# Antibody variants against the mouse prothrombin kringle domain

Our target is a kringle domain from mouse prothrombin, the precursor of the clotting enzyme thrombin. The site combines a lysine-bearing helix, aromatic residues on strands, and loops carrying aspartates and prolines.

Target sequence: CLTERGRLYQGNLAVTTLGSPCLPWNSLPAKTLSKYQDFDPEVKLVENFCRNPDWDEEGAWCYVAGQPGDFEYCNLNY

Starting antibody Fv: VH: QVQLQESGPGLVKPSQTLSLTCSFSGFSMDTGRDDVGWIRQPSGKGLEWLAHIQYDGDTLYNPSLKSRLTISKDTSKNQVSLKITSVTAADTAVYFCAHSDYDDKYYDYWGQGTLVTVSS VL: DIQMTQSTSSLSASVGDRVTITCRASQSIHLQLNWYQQKPGKAVKLLIYYARNLESGVPSRFSGSGSGTDYTLTISSLQQEDFATYFCQQSARLPYTFGQGTKLEIK

The two are predicted to dock like this:
Amino acid sequence: CLTERGRLYQGNLAVTTLGSPCLPWNSLPAKTLSKYQDFDPEVKLVENFCRNPDWDEEGAWCYVAGQPGDFEYCNLNY
Amino acid sequence: QVQLQESGPGLVKPSQTLSLTCSFSGFSMDTGRDDVGWIRQPSGKGLEWLAHIQYDGDTLYNPSLKSRLTISKDTSKNQVSLKITSVTAADTAVYFCAHSDYDDKYYDYWGQGTLVTVSS
Amino acid sequence: DIQMTQSTSSLSASVGDRVTITCRASQSIHLQLNWYQQKPGKAVKLLIYYARNLESGVPSRFSGSGSGTDYTLTISSLQQEDFATYFCQQSARLPYTFGQGTKLEIK
């Protein structure tokens, strides 16, 4: 289900619109992991799947390789 | 105690290369995972992020200035240097160096800044 | 580039006041918003990292909030030493841009 600009998305898409592989949510540095407590707890951050835990109006996203904190948006075909 | 101090020429003529040095203590880019960035502030204006060098030598540059900037480090002297080529009056600013943890791009310790004026 | 906007450039307040300073990003920055304090003649001081986390040694009267594109710094009971210029900065996307600053002055 692709409603709420991807906020309810629980699928397995793990690549961004730019073609970058998503990083696993639990592989990030400790200070980045600590941000997760401030995300919507109903959004489960599973493996490396695209999610929208902070209700971004541009939709689901993930962290990508590069500098710490780099992210890109995912195309969920709303 | 992390401390950083900038040094530079004070006055530079247009078209010349501006060279700045950040001398630091309280961390090591050789043995620690510590990074240094450069930020500038033109008089009466906001802060502009310029460049960042990681402990492992990787560099990041503000894309709008990348062709004119070079950041480098000398870990044996606890120094980081920034060069800005082809300066103009727009490069007149107070220049700061600042420390960050490798995983971060926010700066927890800053130097006091050094004023550089570009004038003919 | 992500533009960081602090819509108020100057703000007057009295000791004891509750003060709120706002910062808006031109796109979402996923809580990668940091707050700094600048006083003349002193080194810039980090106050808040990642939107809500108080840097060590910073008084608890400082707090941060917000998400997405809209963030705030709050000083719950203003002290004499808090009169300064405050900058937000995003650390989500290169270049790691700063807001224009909000100068907090004695009323």

All structures and binding effects here are computed predictions, not experimental observations. Numbering is sequential along each chain, and antibody residues are labelled heavy or light. We compare each trial with the parent sequence, the best design up to that point.

## Trial 1: heavy Asp103→Tyr, light Leu94→Arg

Heavy Asp103→Tyr with light Leu94→Arg is predicted to be neutral. In CDR-H3, tyrosine rests against target Pro29, as aspartate does. The CDR-L3 arginine gains packing with target Gln67 and a salt bridge to Asp70, but heavy Lys105 loses its hydrogen bond to that glutamine, perhaps offsetting the gain. We keep the parent sequence.

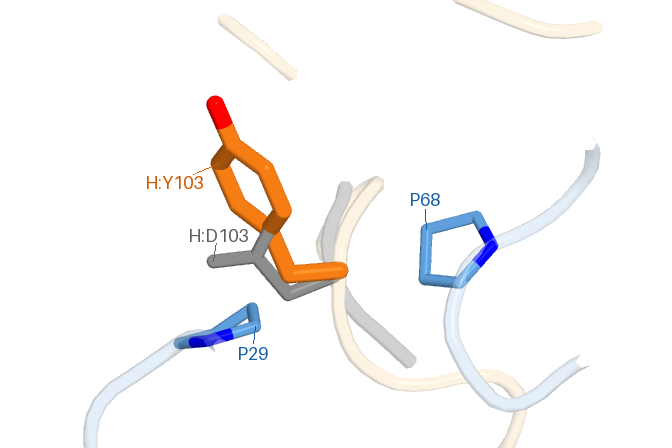
Heavy Asp103→Tyr, old side chain gray and new orange, with target Pro29 and Pro68 in blue. Throughout, dashed lines are the polar contacts of just the one model drawn; the description keeps to bonds found in a majority of the models.

## Trial 2: light His30→Met

Light His30→Met is strongly disfavored by the calculation. This CDR-L1 histidine hydrogen-bonds to target Asp54 and Asp56, nestles against Trp61 and Phe71, and makes a backbone hydrogen bond with Lys35. With methionine, the antibody cannot be placed reliably. This acidic, aromatic pocket probably suits a ring that both packs and donates hydrogen bonds.

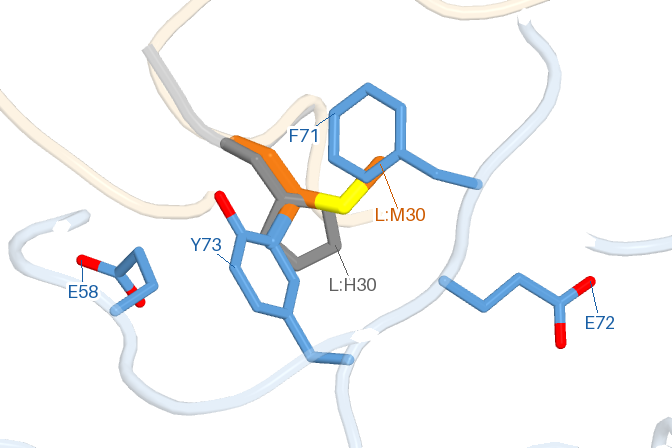
Light His30→Met, with the old binder overlaid on the new pose, near target Glu58, Phe71, Glu72 and Tyr73.

## Trial 3: heavy Lys105→Val, light Ser28→Leu

Heavy Lys105→Val with light Ser28→Leu scores far below the parent sequence. The lysine hydrogen-bonds to target Gln67 and the serine to target Asp56, which hydrocarbon side chains cannot do. The resulting complex is too uncertain to interpret, and either mutation could be responsible.

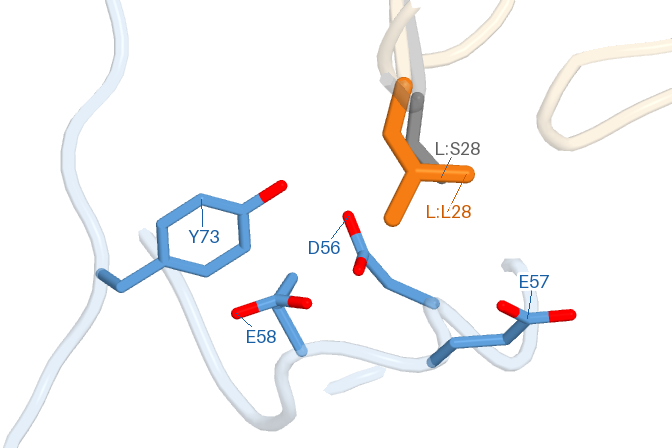
Light Ser28→Leu near target Asp56, Glu57, Glu58 and Tyr73.

## Trial 4: heavy Asp103→Tyr, light Gln32→Asp

Heavy Asp103→Tyr with light Gln32→Asp is expected to enhance affinity, and we carry both forward. The tyrosine reaches target Pro68 as well as Pro29. In CDR-L1, aspartate replaces a hydrogen bond and packing against target Lys35 with a salt bridge. Since the tyrosine also appears in a neutral pair, charge pairing is a plausible explanation, though neither mutation is isolated.

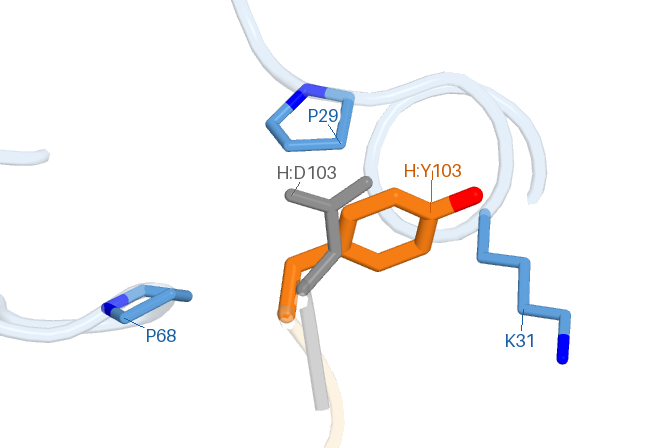
Heavy Asp103→Tyr with target Pro29, Lys31 and Pro68.

## Trial 5: heavy Gln54→Leu, heavy Asp104→Tyr, light Leu31→Glu

Heavy Gln54→Leu, heavy Asp104→Tyr and light Leu31→Glu together score level with the parent sequence, which stays. Heavy position 54 remains peripheral. Heavy Tyr104 trades a salt bridge with target Lys31 for packing and hydrogen bonds to the nearby target backbone. Light Glu31 loses target Phe39 and brings a like charge near Asp38. Gains and losses may cancel.

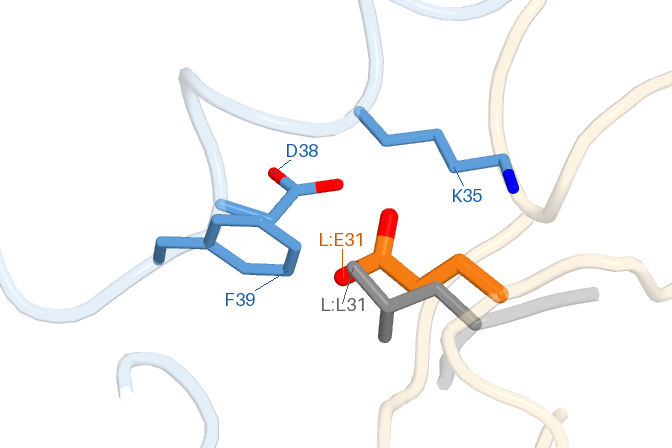
Light Leu31→Glu beside target Lys35, Asp38 and Phe39.

## Trial 6: heavy Asp56→Asn

Heavy Asp56→Asn is predicted to be beneficial and joins the parent sequence. Neither residue at this CDR-H2 position touches the target consistently. Nearby, heavy Gln54 gains a hydrogen bond to target Gln67, while heavy Tyr103 loses target Pro68. Removing a negative charge may help indirectly against an acidic target.

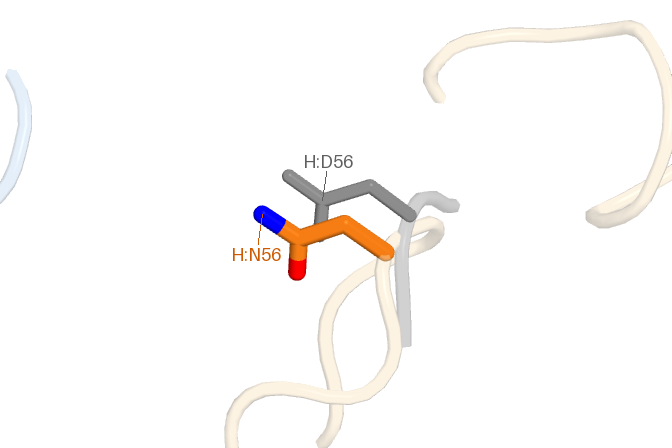
Heavy Asp56→Asn, with no target residue close enough to draw.

## Trial 7: light Asn53→Ser, light Glu55→Gln

Light Asn53→Ser with light Glu55→Gln is neither favored nor disfavored by the calculation, and we keep neither. Both lie in CDR-L2, where the asparagine only grazes target Ser34 and the glutamate has no lasting contact. The replacements do not engage the target, so little appears to be at stake.

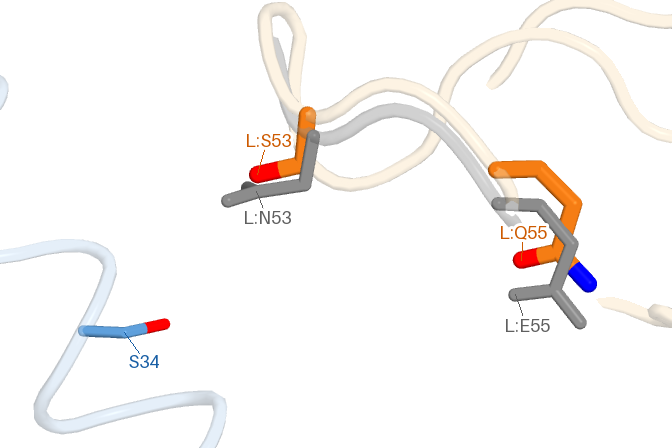
Light Asn53→Ser and Glu55→Gln with target Ser34.

## Trial 8: heavy Asp101→Asn, heavy Tyr103→Glu, light Leu31→Gly

The combination of heavy Asp101→Asn, heavy Tyr103→Glu and light Leu31→Gly is predicted to be neutral and is set aside. Heavy position 101 stays out of contact. The glutamate loosens contact with target Pro29, and the glycine gives up leucine's packing against target Lys35, Asp38 and Phe39. Light Arg52 gains a hydrogen bond to target Gln37, which may compensate.

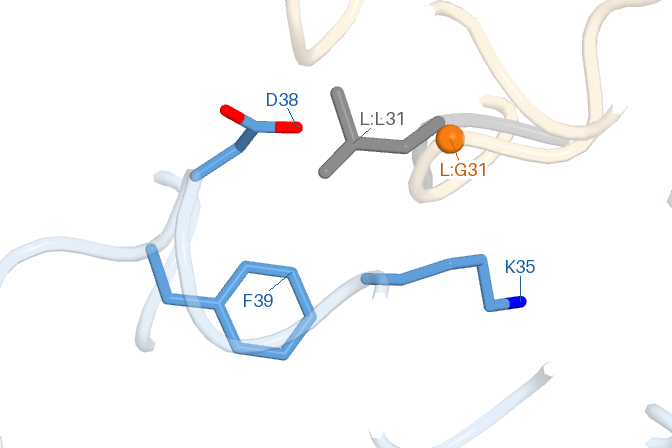
Light Leu31→Gly with target Lys35, Asp38 and Phe39.

## Trial 9: light Leu31→Gly

Alone, light Leu31→Gly scores slightly below the parent sequence. Packing along the target helix again disappears, as does the hydrogen bond from light Ser28 to target Asp56. The leucine seems to contribute modestly, and the accompanying mutations in the previous trial may mask its loss.

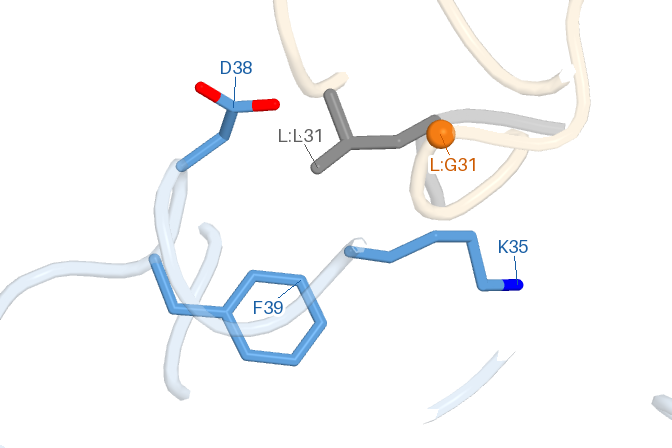
Light Leu31→Gly beside target Lys35, Asp38 and Phe39.

## Trial 10: heavy Tyr102→Val, light His30→Ile

Heavy Tyr102→Val with light His30→Ile is expected to reduce affinity sharply. We remove a CDR-H3 ring that lies against target Pro68, along with the histidine that bonds to target Asp54 and Asp56, and no dependable binding geometry emerges. The methionine result makes histidine loss a likely cause, although the valine may contribute.

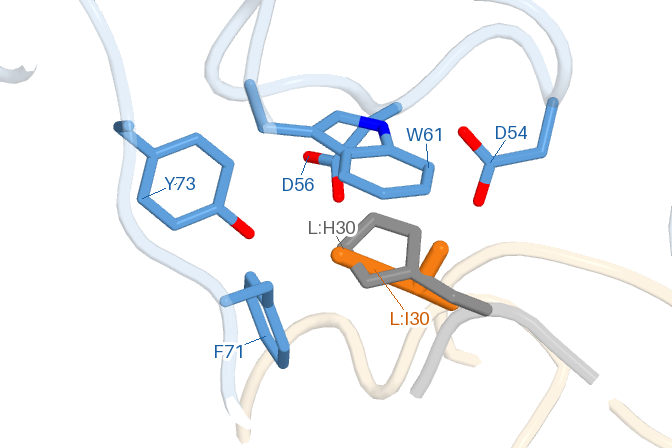
Light His30→Ile with target Asp54, Asp56, Trp61, Phe71 and Tyr73.

## Trial 11: heavy Asp30→Ser, Thr59→Lys, Leu60→Phe

Heavy Asp30→Ser, Thr59→Lys and Leu60→Phe are slightly favored by the calculation, and all are retained. Only the phenylalanine, in CDR-H2, steadily touches the target, extending leucine's contact with target Gln67 to Pro68. Aromatic rings pack well against proline, but the other mutations make the antibody more positive, which could also matter.

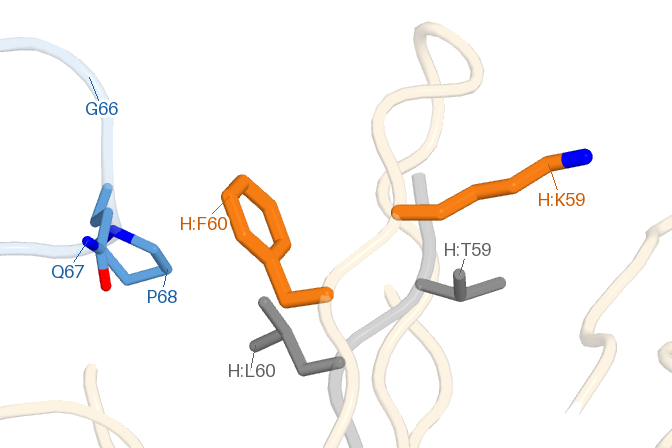
Heavy Leu60→Phe and Thr59→Lys with target Gly66, Gln67 and Pro68.

## Trial 12: heavy Phe60→Tyr, Tyr103→Asp

Heavy Phe60→Tyr with heavy Tyr103→Asp scores slightly above the parent sequence and replaces it. Heavy Tyr60 still covers target Gln67 and Pro68, and the restored aspartate still meets target Pro29. These contacts do not explain the gain, but tyrosine at heavy position 103 appears dispensable.

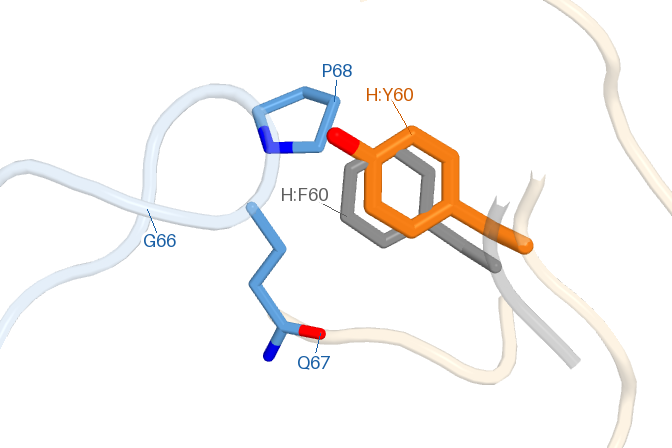
Heavy Phe60→Tyr beside target Gly66, Gln67 and Pro68.

## Trial 13: heavy Tyr60→His, heavy Asp103→Leu, light Arg93→Trp

Together, heavy Tyr60→His, heavy Asp103→Leu and light Arg93→Trp are predicted to be highly deleterious. The histidine loses target Gln67, while the leucine keeps target Pro29. In CDR-L3, tryptophan preserves packing but forfeits arginine's salt bridge to target Asp70 and hydrogen bond to the Phe71 backbone. Light His30 also loses its bond to target Asp56. These polar losses plausibly matter, though we cannot single out one mutation.

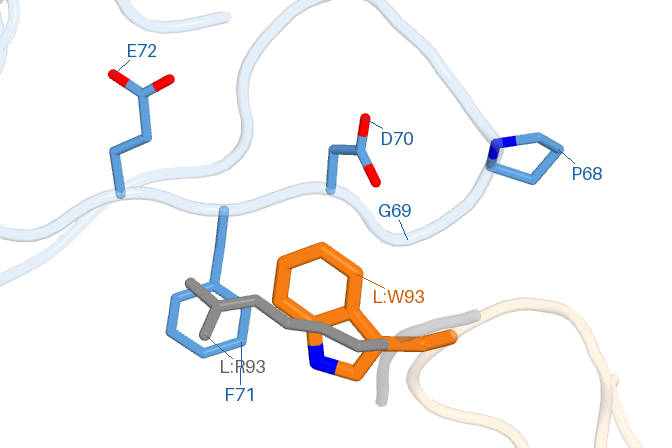
Light Arg93→Trp with target Pro68 through Glu72.

## Trial 14: heavy Tyr60→Ile, light Ser28→Ile

The calculation disfavors heavy Tyr60→Ile with light Ser28→Ile. Heavy Ile60 no longer reaches target Pro68, and light Ile28 touches target Asp56 without serine's hydrogen bond. Salt bridges to target Lys31 and Asp70 also disappear. Losing either the ring or the serine hydroxyl could underlie the decline.

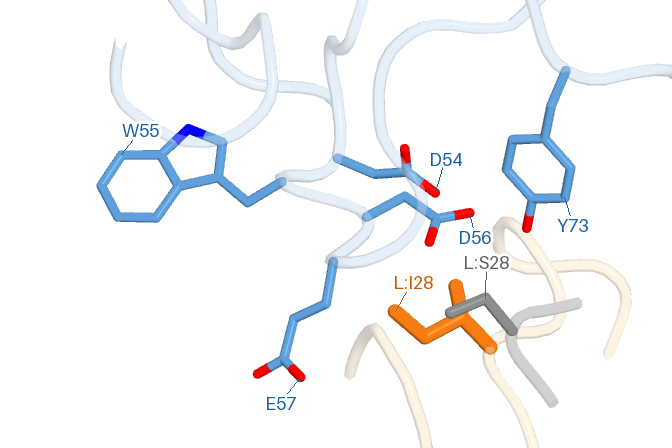
Light Ser28→Ile with target Asp54 through Glu57 and Tyr73.

## Trial 15: heavy Tyr60→Leu, light Leu31→Gly

Heavy Tyr60→Leu with light Leu31→Gly is expected to reduce affinity. Heavy Leu60 loses target Pro68, and light Gly31 loses target Asp38 and Phe39. Glycine alone costs little in an earlier parent sequence, suggesting that the missing ring adds to the penalty.

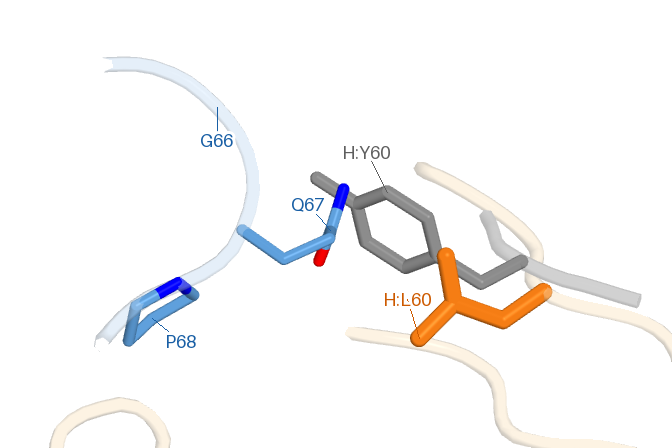
Heavy Tyr60→Leu with target Gly66, Gln67 and Pro68.

## Trial 16: heavy Gln54→Glu, light Tyr96→Arg

Heavy Gln54→Glu with light Tyr96→Arg scores below the parent sequence. The glutamate, like glutamine, only skims the target. Replacing a marginal CDR-L3 tyrosine, arginine reaches target Gln67 and forms a salt bridge with Asp70, but heavy Tyr60 loses target Gln67 and Pro68. The new charge pair may come at the expense of more useful packing.

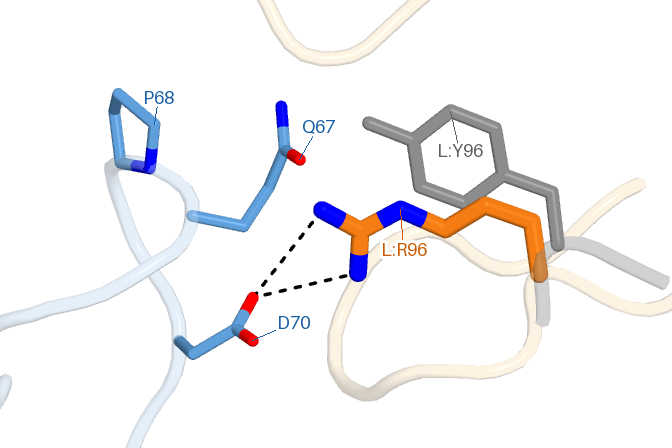
Light Tyr96→Arg with target Gln67, Pro68 and Asp70.

## The resulting design

The best design comes from trial 12 and scores far above the start, with a confidently predicted interface. It carries heavy Asp30→Ser, Asp56→Asn, Thr59→Lys and Leu60→Tyr, plus light Gln32→Asp.

Final sequence: VH: QVQLQESGPGLVKPSQTLSLTCSFSGFSMSTGRDDVGWIRQPSGKGLEWLAHIQYNGDKYYNPSLKSRLTISKDTSKNQVSLKITSVTAADTAVYFCAHSDYDDKYYDYWGQGTLVTVSS VL: DIQMTQSTSSLSASVGDRVTITCRASQSIHLDLNWYQQKPGKAVKLLIYYARNLESGVPSRFSGSGSGTDYTLTISSLQQEDFATYFCQQSARLPYTFGQGTKLEIK

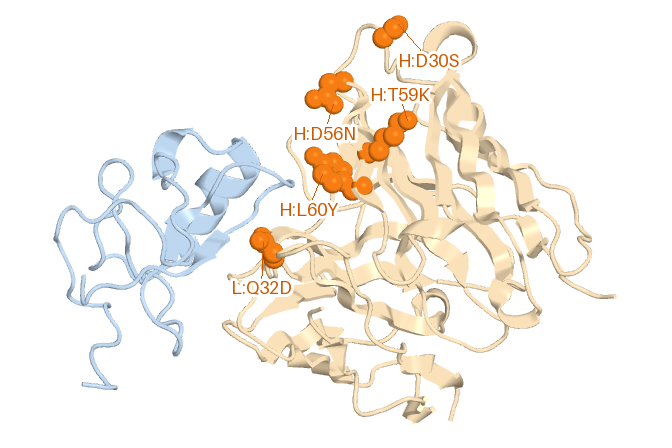
The final complex, target pale blue and binder pale orange, with side chains that differ from the start as orange spheres.

## What this target wants

Above all, the predictions favor light His30 among target Asp54, Asp56, Trp61 and Phe71, with a small hydrogen-bonding neighbor at light Ser28. They also favor complementary charges: light Asp32 for target Lys35, heavy Asp104 for target Lys31, light Arg52 for target Asp38, and light Arg93 for target Asp70.

For packing, the favored designs put tyrosine or phenylalanine at heavy position 60 over target Gln67 and Pro68, with heavy Lys105 along the same loop. Light Leu31 and Tyr50 line the target helix. Away from direct contact, asparagine is preferred to aspartate at heavy position 56, while heavy position 103 appears tolerant despite touching the target.

The predictions argue against hydrophobic replacement of light His30 and, on the less direct evidence of combined mutations, of light Ser28, light Arg93 and heavy Lys105. They also caution against adding a salt bridge where existing contacts are lost in exchange.